An aspartate on one of the helices of the Bifidobacterium regulatory protein RecX lay where the CDR2 and CDR3 loops of a 124-residue nanobody came together. The structures described here were modeled and the binding effects estimated from them, with nothing tested at the bench.

The target sequence: MISAEDFLAAHPASPVRDDGAPDAVDADGTTRGPRQSVGAFGASRDGDVVRFARGARRAGKRRNGLGPGKRASGGFAYTPAEDPRDGEACKEAALRLLDAAPRSSGGLRGKLAERGYADDVIGAVIDRLVELRLLDDEEYARSVVRACVNRMMGKRGAILEMTRKGVDDALARRIADEAAVEGVFDDAAWELGRHVASRTRGKDPQTAKRRFWSAGGRKGHDPAVLRDVSDVLFQRHGTEGEEGK

The starting nanobody: EVQLVESGGGLVQPGGSLRLSCAASGFSLSTFASIGWVRRAPGKGEELVARINPFLGLTSYADSVKGRFTISADISKNTAYLQMNSLRVEDTAVYYCARVTGSIFRPDYSPDYWGQGTLVTVSS

Predicted complex (target, then binder):
Amino acid sequence: MISAEDFLAAHPASPVRDDGAPDAVDADGTTRGPRQSVGAFGASRDGDVVRFARGARRAGKRRNGLGPGKRASGGFAYTPAEDPRDGEACKEAALRLLDAAPRSSGGLRGKLAERGYADDVIGAVIDRLVELRLLDDEEYARSVVRACVNRMMGKRGAILEMTRKGVDDALARRIADEAAVEGVFDDAAWELGRHVASRTRGKDPQTAKRRFWSAGGRKGHDPAVLRDVSDVLFQRHGTEGEEGK
Amino acid sequence: EVQLVESGGGLVQPGGSLRLSCAASGFSLSTFASIGWVRRAPGKGEELVARINPFLGLTSYADSVKGRFTISADISKNTAYLQMNSLRVEDTAVYYCARVTGSIFRPDYSPDYWGQGTLVTVSS
């Protein structure tokens, strides 16, 4: 049995994440920089976020003869399809999207639909890219898990992030189960516990414990895993003897 | 079929160094799997001396080797390594590479595949 002090000494925390960023949504880099959700490409179109909520509503404005080309109502930085049924143009657009970033087949489908390609054309392109091994949803899902765990996220958080990025729900759950069996989410929860413990040195144990449980919940950790970490790192401070367990 | 092939064992004097290699095939170190080094000395039980999860970049060591041994992996070569420095007579054992599961923070481990072992002898 190892005490909390022995554990912390043997496993010093990684460099503390800058405390200037409150824990508000460490969910992936999506929140890091201003949602320049316009990522690499649409930075100059920022407000992309200004955004689709409006985009949907501005559909009416589009009926008003929204002029040339730009889907500015949606804030998207893309070149709309001239012919929604042009399979070669769709394939070329898909390859450019994959050059810009790794994507799931579901995410790529969404991007091509936003550009105006017909669904059956998109489906044929996706199927071909899978045949060529240029799309690999399992490998993509594993990369999302890696990013999530690097942010100390739990299994539920990783499943949500994978599905948000267009990974099929059944695949997301299977990949998360595989990762859980290998202990990667447990390890992420222990890293979170060390991180919180380092940031709450000198505070009363109840405050540290509440902060840990709150952060663990937001990051989608299993309550049973959070309890295991909490019992070692936060709950024994109140007893007279550490051996009291 | 999963295979783990160790190499690099041998005879060395106390204070010397050795580097063990574990070439993996039948699975990729880019998955969630962990690699561990387990040793057995005559008349003693087994000891997990070092473990790495290459996917997370996390390592752990037994107290008996901490500060002296370093585990690493080269995912592009699908190979794990154990650098053993400041060797002592009590490090004499057969060293096995194993694929292991479970959290790096739990004291137990569940090896599902083993290599054949490589002998390390530390003797003056």

With each chain numbered sequentially, not by an antibody scheme, that aspartate was target Asp187. Binder Ser103 and the backbone of Ile104 hydrogen-bonded to it, while Leu58, Ile104 and Phe105 packed around it. Each swap was made in the nanobody's parent sequence, meaning the best design up to that point.

The first round put methionine in place of Phe32, a CDR1 ring nestled among target Arg142, Val145, Ile175, Glu178, Ala179, Glu182 and Val184. Following this swap, the nanobody was predicted to bind less tightly. No reliable pose emerged, perhaps because a flexible chain filled that partly hydrophobic pocket less well than a flat ring.

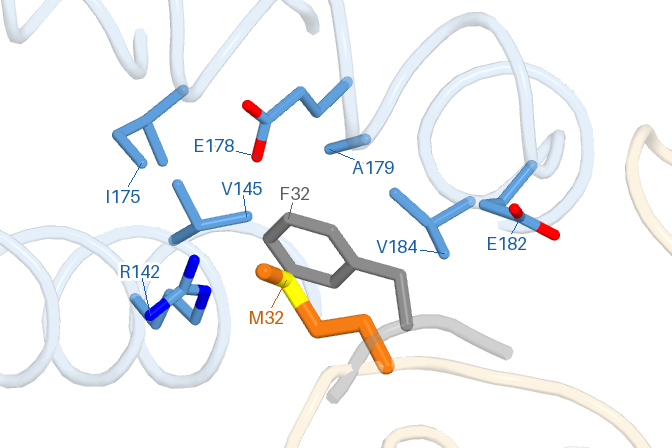
Methionine (orange) in place of Phe32 (gray), with target residues including Val145, Ile175 and Val184 in blue. Here and below, any dashes link polar atoms that lie close in one sampled model; the text goes by what most predictions agree on, which may be fewer bonds.

Next came tyrosine in place of Phe32, in the same pocket. The computed call was that binding was sharply down. The variant could not be placed with confidence, but the added hydroxyl plausibly lacked either room or a hydrogen-bonding partner.

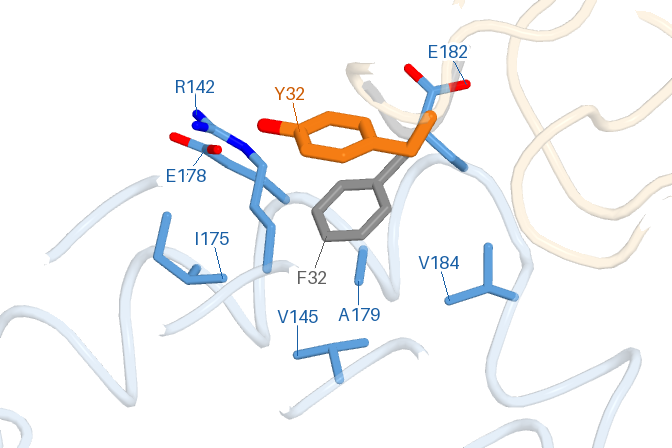
Tyrosine in place of Phe32, among target Val145, Ile175, Ala179 and Val184.

Isoleucine in place of Phe32 offered those same neighbors a branched aliphatic side chain. This variant was expected to bind far less tightly than the parent sequence. Its pose was also uncertain, and the three swaps together suggested that the pocket needed phenylalanine's shape as well as its hydrophobicity.

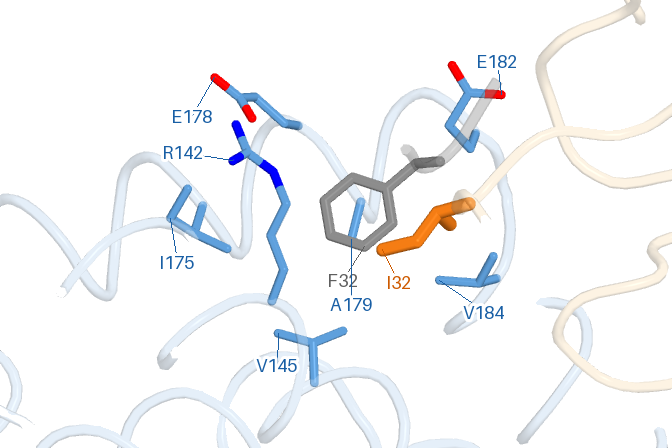
Isoleucine in place of Phe32, with target Arg142, Val145, Ile175 and Val184.

In CDR2, glutamine went in place of Phe55, which lay against target Arg146 and hydrogen-bonded to it through the backbone. After this swap, the nanobody was predicted to bind about as tightly as the parent sequence, which was retained. In a shifted pose, Gln55 still leaned on Arg146 but lost the hydrogen bond, and binder Phe32 and Leu56 lost their packing with target Glu178 and Val184, respectively. A new hydrogen bond from binder Asn53 to target Asp187 may have compensated.

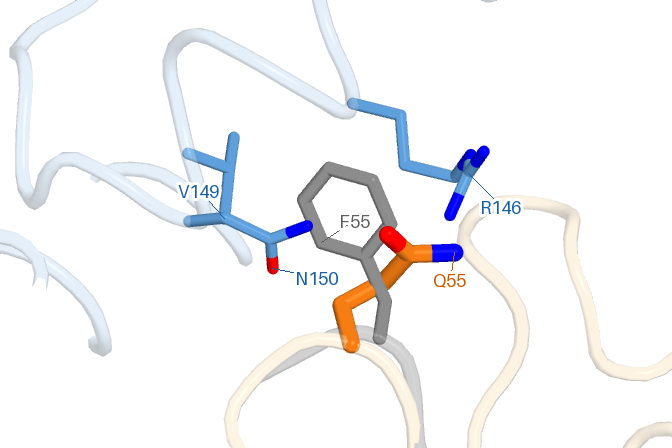
Glutamine in place of Phe55, with target Arg146, Val149 and Asn150.

The following round put asparagine in place of Pro54, a CDR2 residue that only grazed target Arg146. Predicted binding was down. Asn54 found no lasting contact, although the pose shifted and binder Phe55 reached target Val184. The proline's value probably lay in constraining the loop.

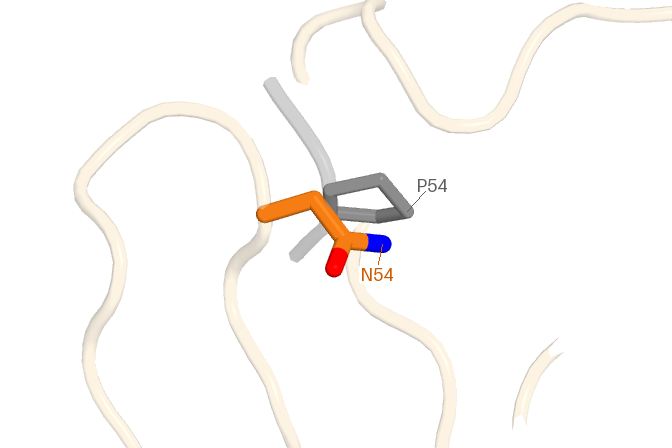
Asparagine in place of Pro54, with no target residue near enough to be drawn.

In CDR3, leucine went in place of Ser103, a hydrogen-bonding partner of target Asp187. The leucine variant was expected to bind more tightly, and it became the parent sequence. The nanobody adopted a different pose, with Leu103 against target Asp186 and Asp187. Broader packing may have outweighed an exposed hydrogen bond that competed with water, though the reorientation made a purely local explanation uncertain.

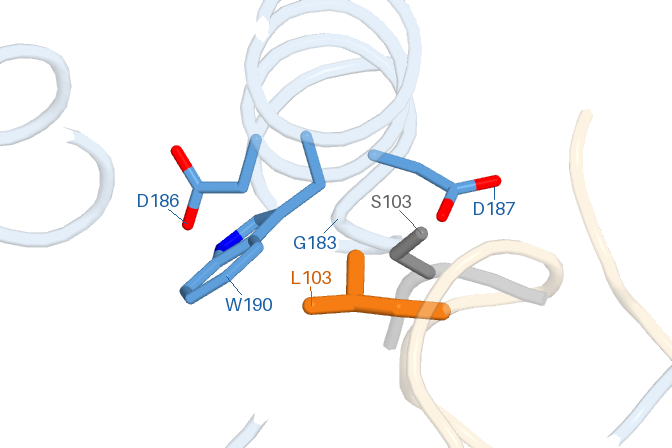
Leucine in place of Ser103, with target Gly183, Asp186, Asp187 and Trp190.

On this new background came leucine in place of Phe105, a CDR3 residue that now packed against target Asp187 and Glu191 and made backbone hydrogen bonds to Asp187 and Arg194. Following the swap, the nanobody was modeled as binding less tightly. The pose moved, and Leu105 merely brushed those residues and target Phe7. The broad ring had probably helped seat the backbone for its hydrogen bonds.

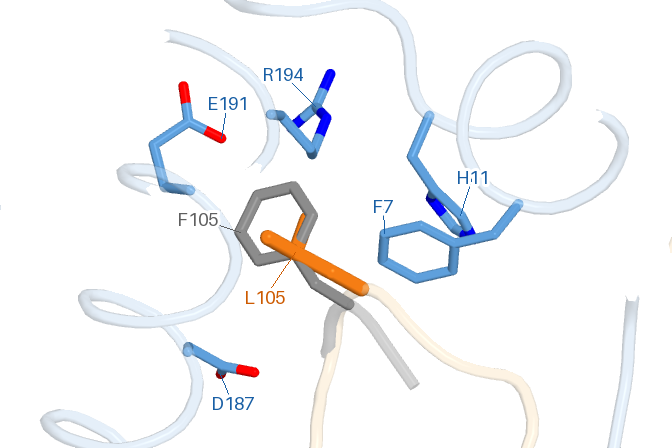
Leucine in place of Phe105, with target Phe7, Asp187, Glu191 and Arg194.

Glutamine in place of Phe55 was then tried with Leu103 present. Here the ring rested on both target Arg142 and Arg146, keeping its backbone bond to the latter. The prediction was that binding was steeply down. In the shifted pose, Gln55 held on to Arg142 alone. A swap that had been neutral was now costly, possibly because the new orientation relied more on the ring lying against the arginines.

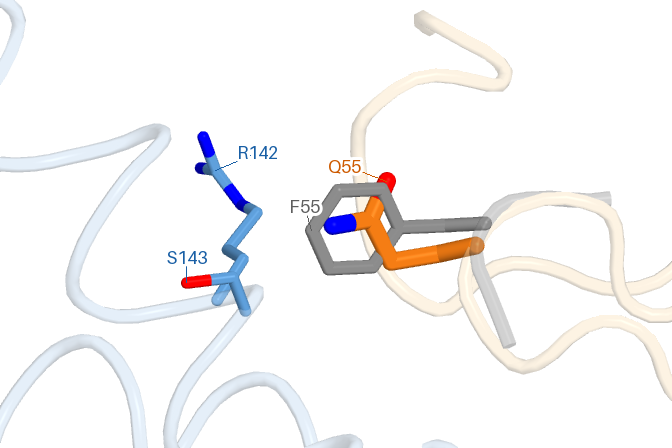
Glutamine in place of Phe55, with target Arg142 and Ser143.

Back in CDR1, asparagine went in place of Thr31, which had only a glancing contact with target Arg142. This variant was expected to bind much less tightly than the parent sequence. It gave no trustworthy pose, and so slight an original contact did not explain so large a loss.

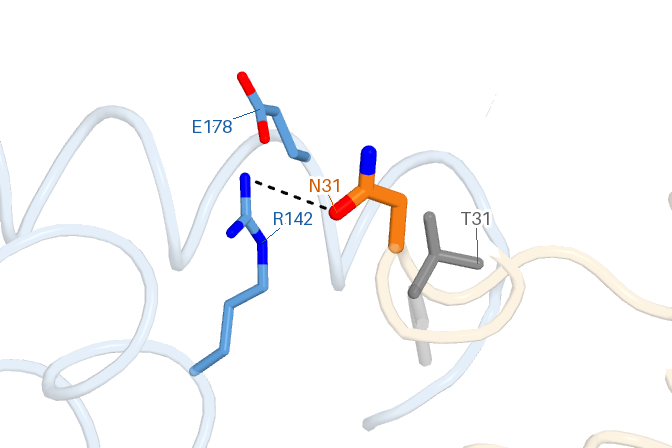
Asparagine in place of Thr31, with target Arg142 and Glu178.

Glycine in place of Phe105 removed the side chain that lay on target Asp187 and Glu191. With this swap, the nanobody was predicted to bind less tightly. It docked differently, and Gly105 kept no consistent contact. As with leucine, the backbone hydrogen bonds went with the ring, which supported the idea that the side chain positioned them.

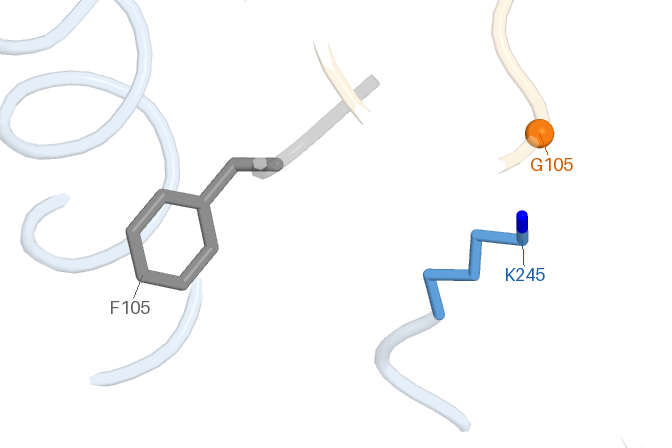
Glycine in place of Phe105, with target Lys245.

Another round put glutamate in place of Phe55, bringing a negative charge to where the ring met target Arg142 and Arg146. The computed call had binding far down. No dependable pose was found, so there was no evidence of a salt bridge. Arginine's flat guanidinium group and aliphatic stem both pair well with aromatic rings, and opposite charge apparently could not replace that packing.

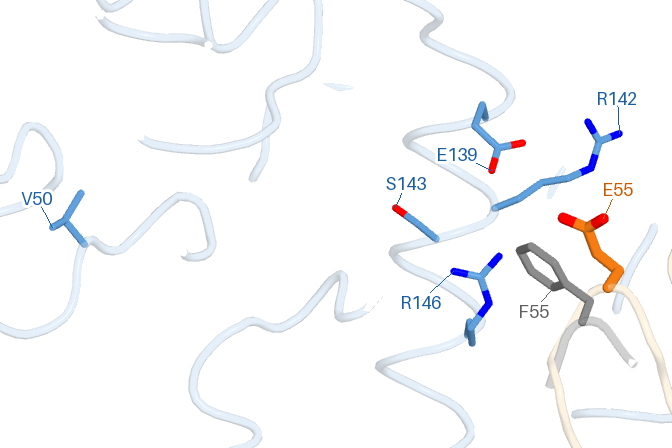
Glutamate in place of Phe55, with target Glu139, Arg142, Ser143 and Arg146.

Arginine then went in place of Ala33, a CDR1 residue just within reach of target Glu182. The arginine variant was expected to bind far more weakly than the parent sequence. Arg33 did pack against Glu182 and form a salt bridge with it, but the pose shifted. Accommodating so much bulk beside binder Phe32 may have cost more than the charge pair returned.

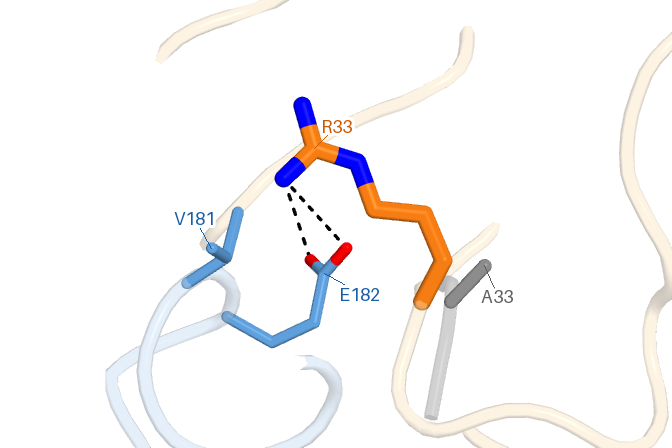
Arginine in place of Ala33, with target Val181 and Glu182.

In CDR3, phenylalanine went in place of Ile104, which in the parent sequence held target Asp187 only by a backbone hydrogen bond. Following this swap, the nanobody was predicted to bind far more tightly, and it became the parent sequence. With a shift in pose, Phe104 kept that bond and added both packing and a backbone hydrogen bond to Thr30, in a loop of the target. The gain likely came from tying that loop and the Asp187 helix into one interface.

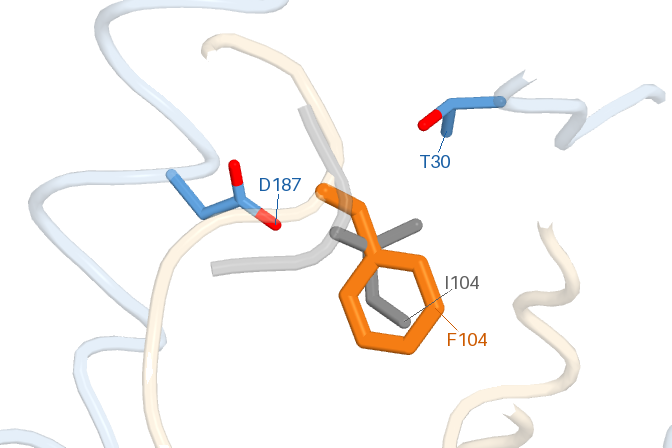
Phenylalanine in place of Ile104, with target Thr30 and Asp187.

With Leu103 and Phe104 carried forward, methionine was again put in place of Phe32, which still occupied the pocket around target Val145, Ile175 and Val184. Modeled binding was heavily down. Once more there was no convincing pose, suggesting that the altered CDR3 had not relieved the need for this ring.

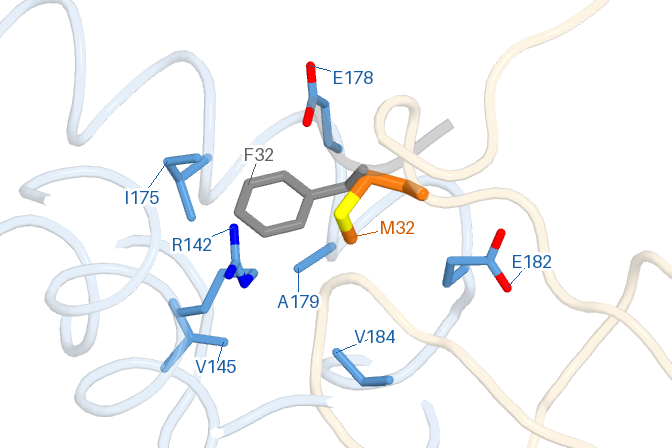
Methionine in place of Phe32, among target Val145, Ile175, Ala179 and Val184.

Tyrosine in place of Ala33 set an aromatic ring where a methyl group had skimmed target Glu182. This variant was expected to bind much less tightly than the parent sequence. Its placement was unresolved, but two large side chains of different chemistry had now fared alike, which pointed to limited room.

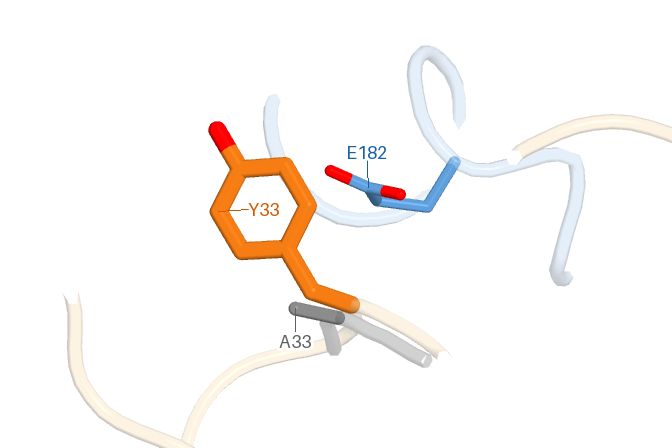
Tyrosine in place of Ala33, beside target Glu182.

The best design overall carried leucine in place of Ser103 and phenylalanine in place of Ile104. It was predicted to bind far better than the starting nanobody, with a confidently modeled interface.

Its sequence: EVQLVESGGGLVQPGGSLRLSCAASGFSLSTFASIGWVRRAPGKGEELVARINPFLGLTSYADSVKGRFTISADISKNTAYLQMNSLRVEDTAVYYCARVTGLFFRPDYSPDYWGQGTLVTVSS

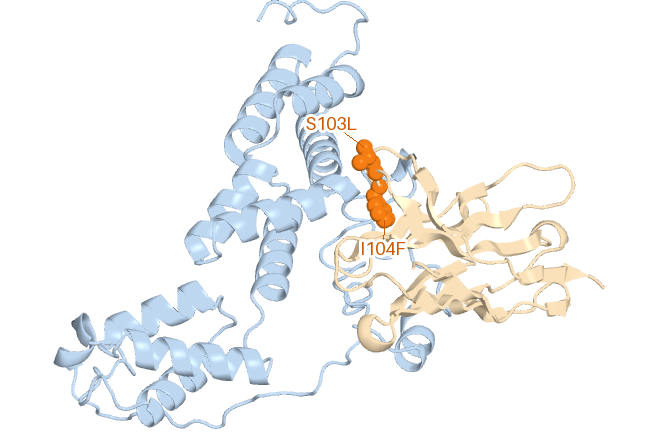
The whole final complex, with the target in pale blue, the binder in pale orange, and the Leu103 and Phe104 side chains as orange spheres.

Taken together, the predictions favored a binder that met this highly charged surface with aromatic packing and backbone hydrogen bonds. In CDR1 they favored phenylalanine at position 32, in the pocket around target Val145, Ile175, Ala179 and Val184, flanked by threonine at 31 and a small residue at 33. In CDR2 they favored proline at 54 and, once Leu103 was present, phenylalanine at 55 against target Arg142 and Arg146.

In CDR3 they favored leucine at 103 against target Gly183, Asp186 and Asp187, and phenylalanine at 104 linking target Thr30 to Asp187. They also favored phenylalanine at 105, which in the best design lay between the target's loop residues Val25, Thr30 and Arg32 and its helical Asp187, Trp190 and Glu191, with backbone bonds to Asp187 and Arg194. They argued against giving up these rings, adding a hydroxyl at binder position 32, crowding position 33, or introducing a charge simply because the target had an opposite one nearby.